# Substitutions in a minibinder against a Pseudoalteromonas HEPN domain-containing protein

The target is a HEPN domain-containing protein from Pseudoalteromonas, possibly a single domain of it. The site is mostly helical, with leucines and aromatic residues set among polar side chains.

Target sequence: MISSQKQPHSDLLYLDQALSPWQSNIMQGNYAFEQGALLEARDKYLLAKTLADHLLQQFLYAQINNTVIHAIEHCIPALVVASHNLADTYIAMQQPENACKWLCEVHLTLSSLIKHTHYDIQKVSKHHYIKTSSELVSFARRYHFLPELIEQVNFCLCSKDSTNSLLH

Starting binder, 83 residues: MSEEQKQQFRGVVALVAKAQNATDEQLERLLDMVDEKLARDDFGEADVREIVQFIVDVRGPSPADAQRMFDLFKFARYLLFGR

In silico complex, binder last:
Amino acid sequence: MISSQKQPHSDLLYLDQALSPWQSNIMQGNYAFEQGALLEARDKYLLAKTLADHLLQQFLYAQINNTVIHAIEHCIPALVVASHNLADTYIAMQQPENACKWLCEVHLTLSSLIKHTHYDIQKVSKHHYIKTSSELVSFARRYHFLPELIEQVNFCLCSKDSTNSLLH
Amino acid sequence: MSEEQKQQFRGVVALVAKAQNATDEQLERLLDMVDEKLARDDFGEADVREIVQFIVDVRGPSPADAQRMFDLFKFARYLLFGR
């Protein structure tokens, strides 16, 4: 019910504190993007992505507990949003090669995570995997005339082996 | 450094410690240490190393886990405090 070893508000407190800088940098990036200050938008979105990535990596290697699960559930969408906003910024800067890099990077991360054994982690990962796939498809449609990028997208979408997920 | 920024850094440390199954007593001791360090104007990389070492000493994560904590806390310090 509501009684657990770790009260929900204490996990939520630390999650809110830890992800507040992510939120601030996303909002500052959004403002900069709207003002056409694309270098600033890029820098803010990159800071947000880097924080989300560090947090996610910390928790993916931790022994599963309720705090780890809750943290991963918040870090996955944070990473996806920041990565997609960063890619949108590179597109606006007329640098689709960099946009492609970041779209593929986050997709490969999710490709690995959809094979996670824990149900809650697998569920959030699959939900966001659909979003990263859709974003890559949209990118490929936009840049269909750049065969090097299309090849990179197709490789990313058709990857059967996210390096850590296909154990044999 | 604003009090809000100190609380954000404190939250990163607390979340990592809870992920490492720190007891409530261990977490309270860690956060007291973090609060004392953040009260100093010269909070720096050596302080981050001591925070990581505290978690390593209490919970015993692998060297790779310790490096990830160090990288995270160092980045959080840079992001929040500009250095």
């Amino acid at each position: 019910m509501i009684s657990s070893q770790k009260q929900p508000h204490s996990d939520l407190l630390y999650l809110d504190q830890a992800l507040s800088p992510w939120q601030s940098n996303i909002m500052q990036g959004n403002y900069a993007f709207e003002q056409g200050a694309l270098l600033e938008a890029r820098d803010k979105y990159l800071l947000a992505k880097t924080l989300a990535d560090h947090l996610l990596q910390q928790f993916l290697y931790a022994q599963i507990n309720n705090t780890v699960i809750h943290a991963i559930e918040h870090c996955i969408p944070a990473l996806v949003v920041a990565s997609h906003n960063l890619a949108d910024t590179y597109i606006a800067m007329q640098q689709p090669e960099n946009a492609c890099k970041w779209l593929c990077e986050v997709h490969l991360t999710l490709s690995s995570l959809i094979k996670h054994t824990h149900y809650d982690i697998q569920k959030v990962s699959k939900h966001h995997y659909i979003k990263t796939s859709s974003e890559l498809v949209s990118f490929a449609r936009r840049y269909h005339f750049l065969p090097e990028l299309i090849e990179q997208v197709n490789f990313c979408l058709c990857s059967k082996d996210s390096t850590n997920s296909l154990l044999h | 450094m604003s009090e809000e920024q100190k609380q954000q850094f404190r939250g990163v440390v607390a979340l990592v410690a809870k992920a490492q199954n720190a007891t409530d007593e261990q977490l309270e001791r860690l956060l007291d240490m973090v609060d004392e360090k953040l009260a100093r104007d010269d909070f720096g990389e050596a302080d981050v190393r001591e925070i990581v070492q505290f978690i390593v000493d209490v919970r015993g994560p692998s060297p790779a886990d310790a490096q990830r904590m160090f990288d995270l806390f160092k980045f959080a310090r840079y992001l929040l405090f500009g250095r």

Binder helix 1 runs along target Y14 to P21 and reaches target F59 and N65, while helix 4 lies against target L47 to Y61. All structures and binding effects are computed, and none has been tested experimentally. Each step alters the current lead, the best binder so far, and is compared with it.

## Step 1: G11→T/D71→L

Binder G11, in helix 1, only grazes target Y14, Q17 and A18, and D71, in helix 4, grazes target H54. The predicted effect of G11→T/D71→L is to reduce binding sharply.

T11 rests against all three neighbors and hydrogen-bonds to target Q17, but binder Q8 and L15 lose some packing. L71 remains peripheral. A branched side chain may push helix 1 outward, although removing the aspartate could also be costly.

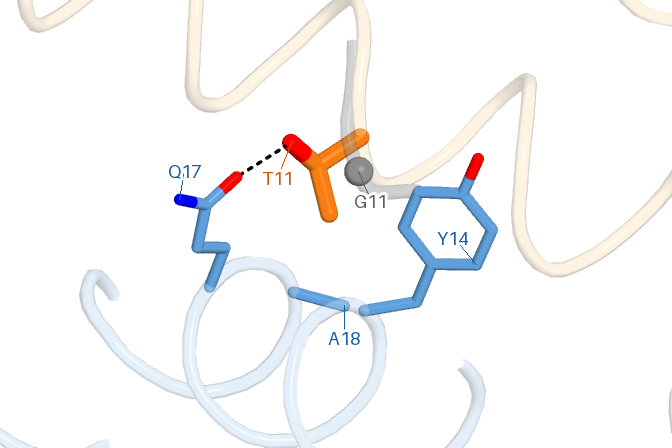
G11→T beside target Y14, Q17 and A18, with the old side chain gray, the new one orange and target residues blue. Dashes in these pictures mark polar contacts in a single prediction; the text follows the consensus of the predictions, so the two can differ.

## Step 2: Q8→T/F75→Y

Binder Q8, in helix 1, contacts target Q17, S20 and P21, hydrogen-bonding to S20. F75, in helix 4, lies against target L47, T50, L51 and H54. Carrying Q8→T/F75→Y, the binder is predicted to interact more weakly than the current lead.

T8 keeps the hydrogen bond and the target P21 contact, whereas Y75 makes no stable contact. The largely nonpolar patch may not accommodate a hydroxyl, though shortening residue 8 could contribute.

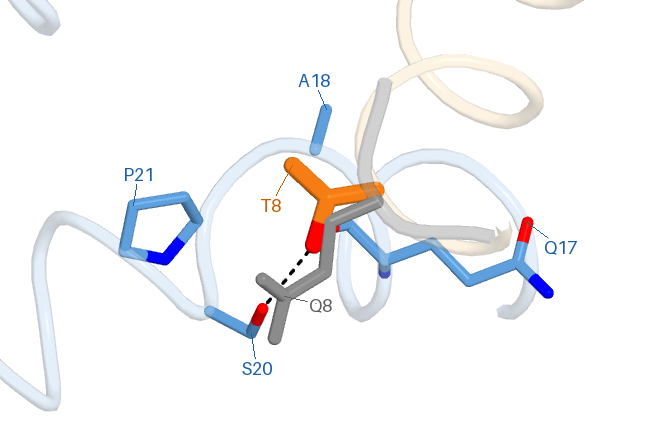
Q8→T with target Q17, A18, S20 and P21.

## Step 3: L15→F/L80→E

Binder L15, in helix 1, sits among target Y14, L15 and F59, and L80, in helix 4, touches target P21. In silico, the variant's affinity falls far below that of the current lead.

F15 additionally reaches target T67 and A71, but helix 1 loses hydrogen bonds to target Q17 and N65. E80 stays on target P21. The ring may displace the helix, and a carboxylate is probably a poor partner for proline.

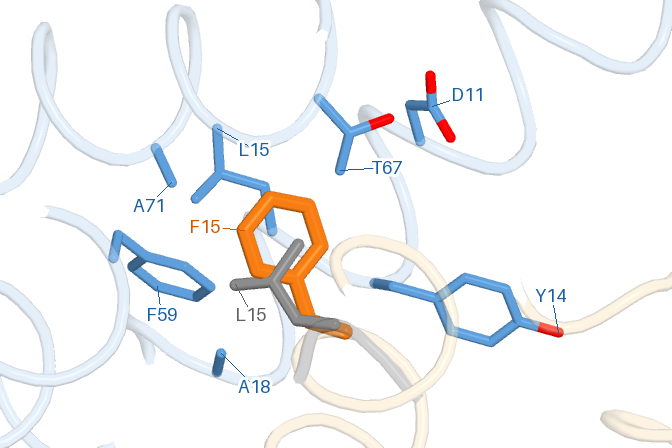
L15→F with target Y14, L15, F59, T67 and A71.

## Step 4: G11→H/F75→N

Binder G11 lies just within reach of target Y14, Q17 and A18, while F75 covers the patch around target L47 and L51. The modeled effect of G11→H/F75→N is a large loss of binding.

The complex cannot be placed reliably, so the new contacts are unknown. Histidine plausibly crowds helix 1, while the small, polar asparagine cannot replace an aromatic surface.

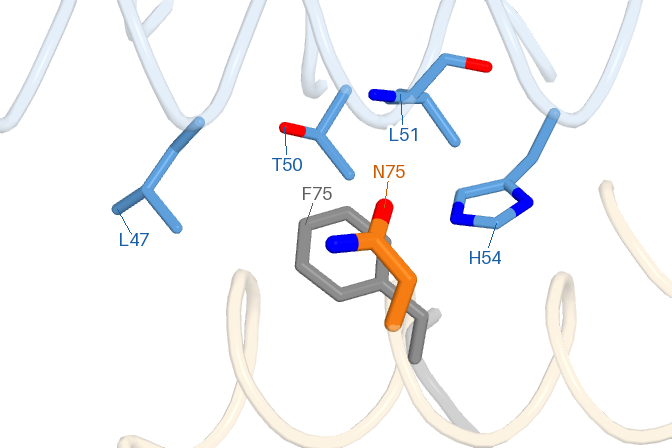
F75→N with target L47, T50, L51 and H54.

## Step 5: A19→I/L79→P

Binder A19, late in helix 1, touches target F59 and makes a backbone hydrogen bond to target N65. L79, in helix 4, contacts target P21, L47 and L51. With A19→I/L79→P, the computed interaction is much weaker than that of the current lead.

I19 meets target F59 and V68, but binder residues 18 and 19 both lose their backbone bonds to target N65. P79 merely brushes target L47. Bulk at 19 may shift the backbone, and proline probably distorts helix 4 besides removing packing.

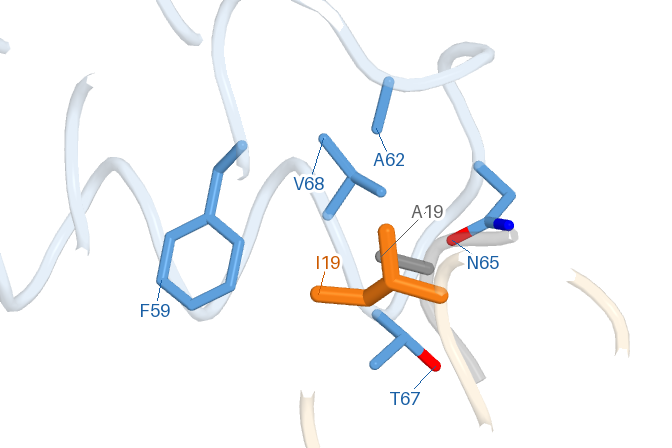
A19→I with target F59, N65 and V68.

## Step 6: K18→L/A19→G

In helix 1, binder K18 forms a salt bridge with target D11 and lies against target Y14 and T67, while A19 touches target F59. Both backbones bond to target N65. In silico, affinity improves over the current lead, and both substitutions are carried forward.

L18 contacts target D11, Y14 and T67 without the salt bridge, and G19 gives up target F59. Both backbone bonds persist, and binder D24 and L27 in helix 2 gain contact with target H9. Nonpolar packing may be worth more here than an ion pair, but the two substitutions are not separated.

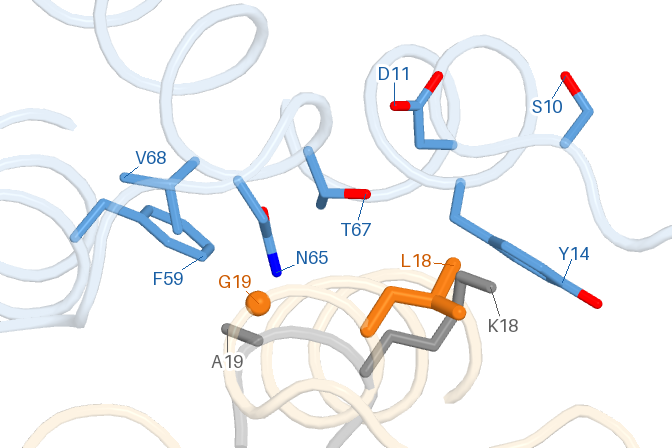
K18→L/A19→G with target D11, Y14, F59, N65 and T67.

## Step 7: E28→D/L72→A

Binder E28, in helix 2, skims target K6 and H9, and L72, in helix 4, nestles among target H54, L55 and Q58. The expected effect of E28→D/L72→A is to reduce binding.

D28 contacts target K6 and hydrogen-bonds to target H9, but A72 retains only a marginal contact with target H54. Binder L31 also leaves target Y14. The space vacated by leucine probably costs more than a peripheral hydrogen bond returns.

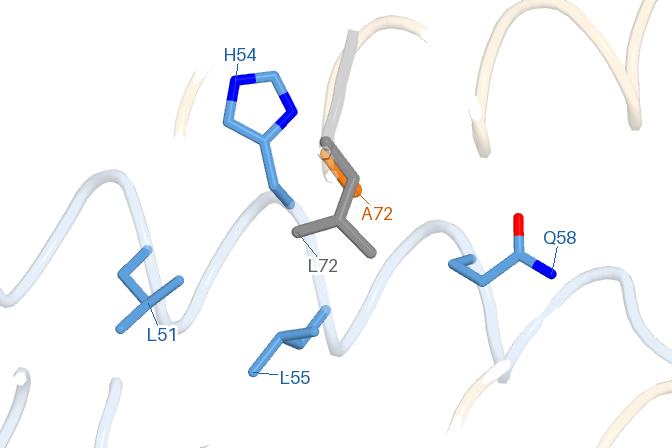
L72→A with target L51, H54, L55 and Q58.

## Step 8: A14→I/L79→V

Binder A14, in helix 1, rests on target Y14, and L79 on target L47 and L51. Carrying A14→I/L79→V, the binder forms a weaker predicted interaction than the current lead.

I14 finds no additional partner, and binder L31 loses target Y14. V79 only skims target P21, N25 and L47, although binder Y78 now meets that leucine. Valine seems too short for this patch, and both β-branched residues are less suited to helices.

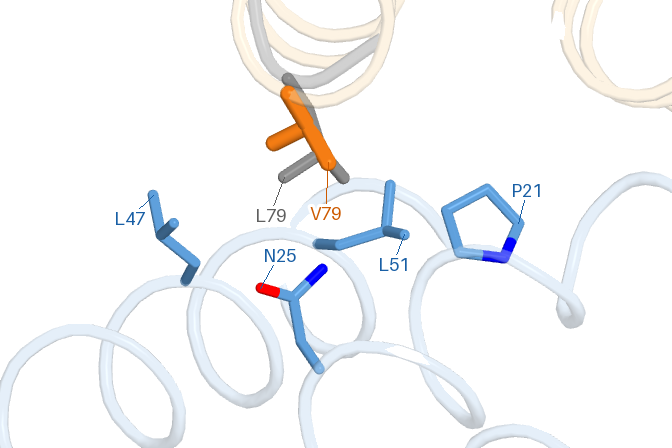
L79→V with target P21, N25, L47 and L51.

## Step 9: D71→L/L72→Q

In helix 4, binder D71 hardly reaches target H54, whereas L72 is seated against target H54, L55 and Q58. Computed affinity declines steeply relative to the current lead.

No dependable binding geometry emerges. A polar amide at 72 probably cannot replace leucine's hydrophobic packing. However, D71→L also features in the large loss at step 1 and may share responsibility.

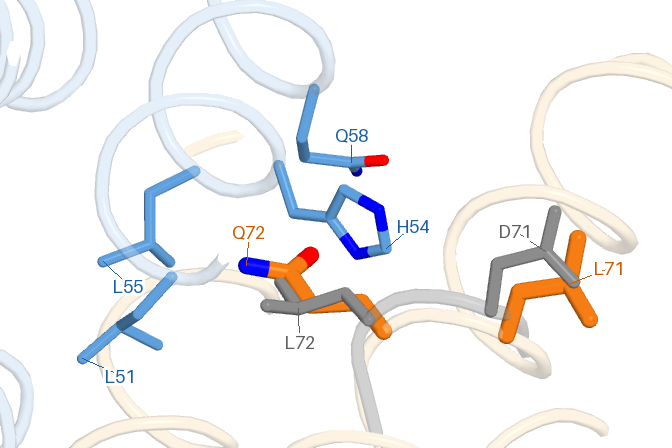
D71→L/L72→Q with target L51, H54, L55 and Q58.

## Step 10: L18→V/G19→L

Binder L18 contacts target D11, Y14 and T67, and both it and G19 bond to target N65 through the backbone. The predicted effect of L18→V/G19→L is to weaken binding greatly.

V18 keeps only target Y14, while L19 reaches target F59, A62 and V68. Binder residues 18, 19 and 21 lose their hydrogen bonds to target N65, and D24 and L27 leave target H9. As in step 5, bulk at 19 appears to gain packing at the expense of these bonds.

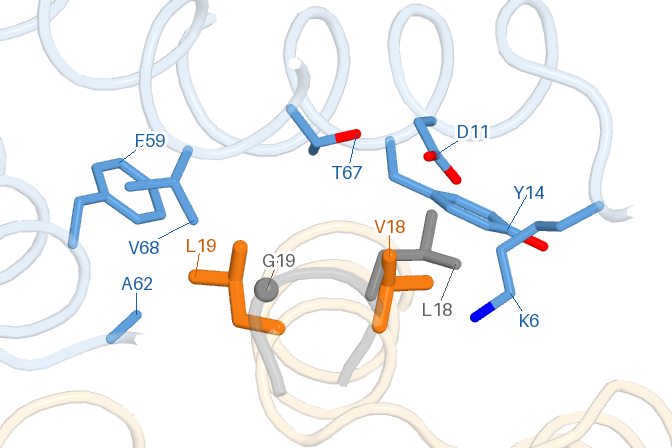
L18→V/G19→L with target D11, Y14, F59, A62, T67 and V68.

## Step 11: L15→Y/R68→W

Binder L15 now contacts target Y14, L15, F59 and T67, and R68, in helix 4, lies along target Q57 and Y61. With L15→Y/R68→W, the modeled interaction is weaker than that of the current lead.

Y15 adds target D11 and A71 and bonds to the backbone of target T67, while W68 trades target Q57 for Q58. Binder L18 loses its hold on target N65 and T67. As with phenylalanine, a ring at 15 may disturb its neighbors, though tryptophan's share is unresolved.

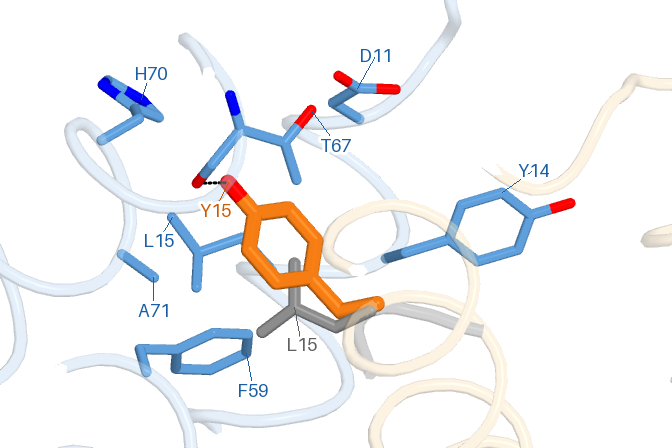
L15→Y with target D11, Y14, L15, F59, T67 and A71.

## Step 12: V58→T/D65→Q

Binder V58, in helix 3, has no persistent target contact, and D65, in helix 4, grazes target Q58 and Y61. In silico, affinity rises above that of the current lead, and both substitutions are kept.

Binder Q65 hydrogen-bonds to the backbone of target Q58 and lies against target Y61, while T58 stays off the interface. The longer, neutral side chain can donate a hydrogen bond where aspartate cannot, but this does not establish which substitution brings the gain.

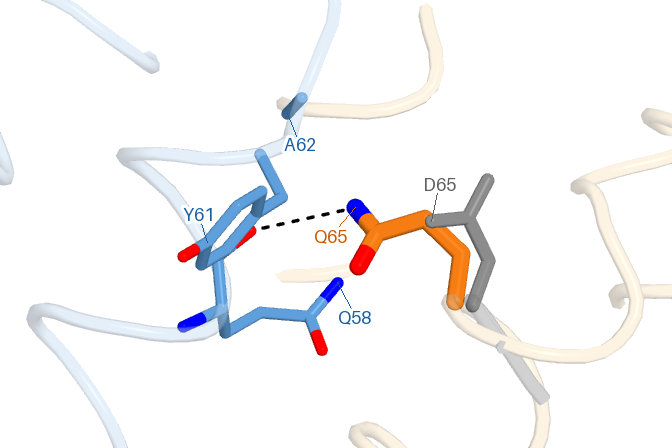
D65→Q with target Q58, Y61 and A62.

## Step 13: Q8→E/P61→V

Binder Q8 contacts target S20 and P21 and hydrogen-bonds to the serine. Binder P61, in a loop, has no stable target partner. The computed effect of Q8→E/P61→V is to improve binding, and this variant becomes the current lead.

E8 reproduces the glutamine's contacts, and V61 does not engage the target, so the contacts leave the gain unexplained. Altered charge or loop geometry could be involved.

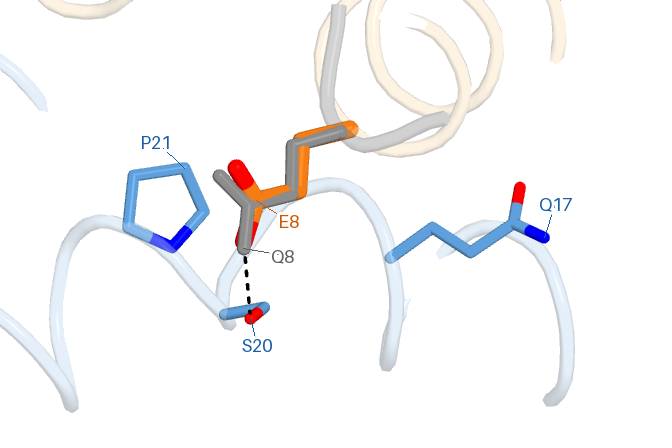
Q8→E with target Q17, S20 and P21.

## Step 14: G11→A/Q65→D

Binder G11 lightly touches target Y14, Q17 and A18, and Q65 engages target Q58 and Y61. Carrying G11→A/Q65→D, the binder has a predicted interaction that roughly matches that of the current lead, which is retained.

A11 settles against all three neighbors, D65 loses the hydrogen bond, and helix 2 releases target H9. A methyl group appears to fit at 11. Gains and losses may cancel, or each may be small.

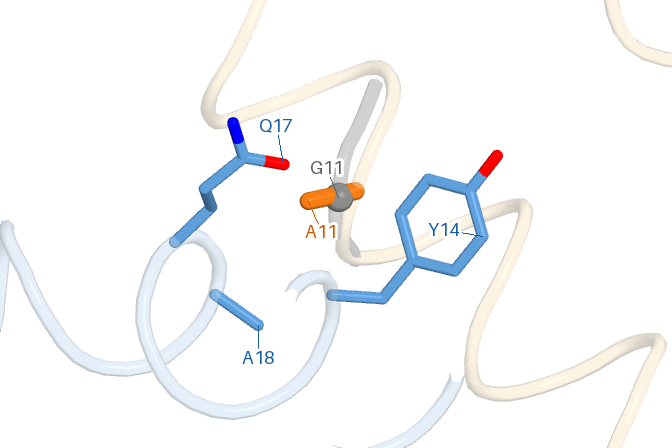
G11→A with target Y14, Q17 and A18.

## Step 15: G19→A/Q65→D

Binder G19 makes a backbone bond to target N65, while Q65 bonds to target Q58 and touches target Y61. With both starting residues restored, modeled affinity is on par with the current lead, which stays in place.

A19 regains target F59 and keeps its backbone bond. D65 again makes only marginal contact, and binder R68 loses target Q57. Alanine appears small enough for position 19, and neither G19 nor Q65 seems indispensable.

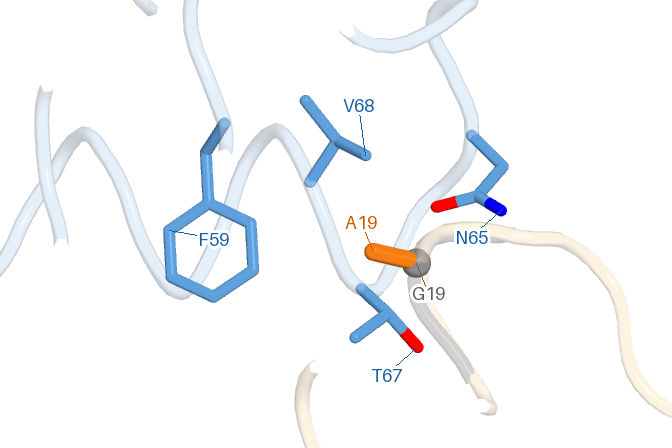
G19→A with target F59, N65, T67 and V68.

## Step 16: D24→H/L27→K

Binder D24 and L27, in helix 2, both rest against target H9. D24→H/L27→K is predicted to do essentially nothing to binding and is not adopted.

H24 has no lasting contact, binder E28 leaves target H9, and K27 instead lies against target Y14 and hydrogen-bonds to it. This edge of the interface seems to accept alternative contacts.

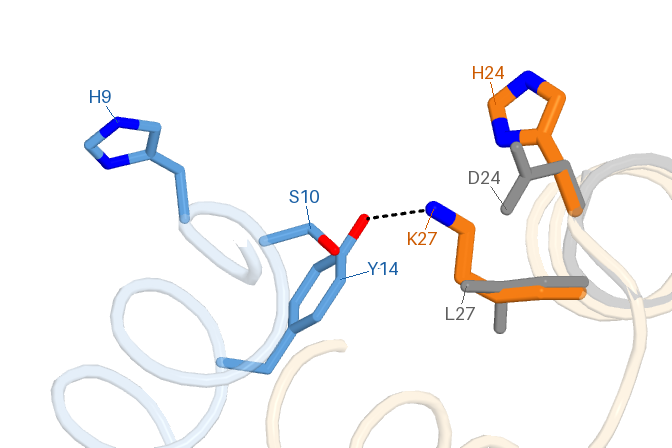
D24→H/L27→K with target H9, S10 and Y14.

## Step 17: E8→Q/M69→I

Binder E8 engages target S20 and P21, and M69, in helix 4, makes a backbone hydrogen bond to target Q58. With E8→Q/M69→I, the computed interaction is about as strong as that of the current lead, which is unchanged.

Q8 preserves the glutamate's contacts. I69 only brushes target Q58, which loses its packing with binder L72 but gains a hydrogen bond from binder Q65. These changes may offset each other, and a negative charge at 8 appears unnecessary.

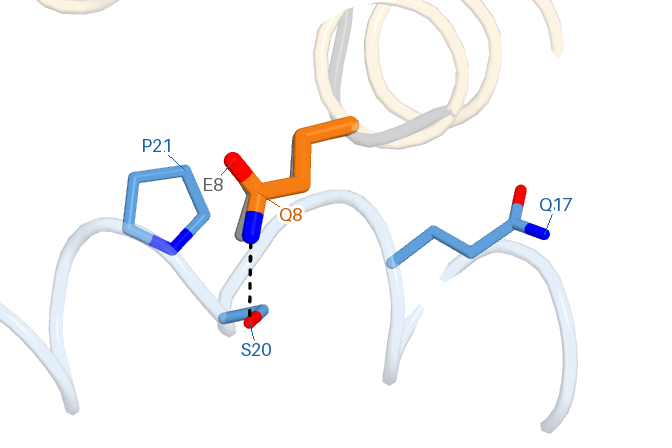
E8→Q with target Q17, S20 and P21.

## The final design and the target's preferences

The best design carries Q8→E/K18→L/A19→G/V58→T/P61→V/D65→Q, from steps 6, 12 and 13, and is predicted to bind far better than the starting binder, with a confidently modeled interface.

Final sequence: MSEEQKQEFRGVVALVALGQNATDEQLERLLDMVDEKLARDDFGEADVREIVQFIVDTRGVSPAQAQRMFDLFKFARYLLFGR

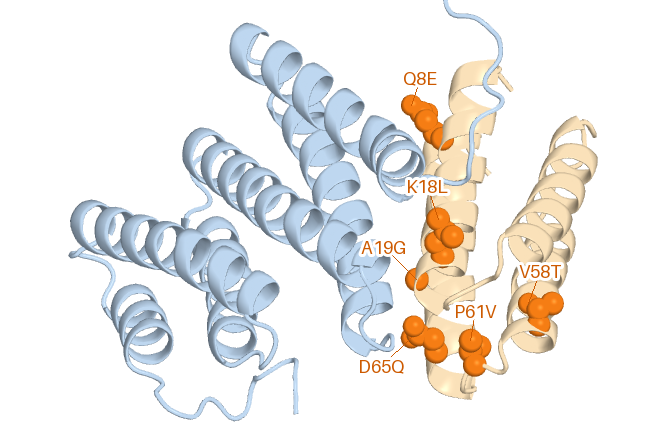
The final complex, with the target pale blue, the binder pale orange and side chains that differ from the start as orange spheres.

The predictions favor a hydrophobic face shared by binder helices 1 and 4, although paired substitutions make each preference an inference. On helix 1, leucine suits position 15, against target Y14, L15 and F59, and position 18, against target Y14 and T67. Glycine or alanine fits at 11 and 19, with a small residue at 19 preserving the backbone bonds to target N65. On helix 4, L72, F75 and L79 supply the nonpolar bulk that covers target L47, L51, H54 and L55.

The margins are more permissive. Glutamate or glutamine at binder position 8 bonds to target S20, glutamine at 65 reaches target Q58 and Y61 but appears optional, and helix 2 can exchange contacts.

The predictions disfavor designs with larger residues at binder positions 11 or 19, aromatic rings at 15, or smaller or more polar residues at 72, 75 and 79. Proline in helix 4, leucine at 71 and glutamate at 80 also warrant caution. Above all, they argue against added packing that costs the hydrogen bonds to target N65.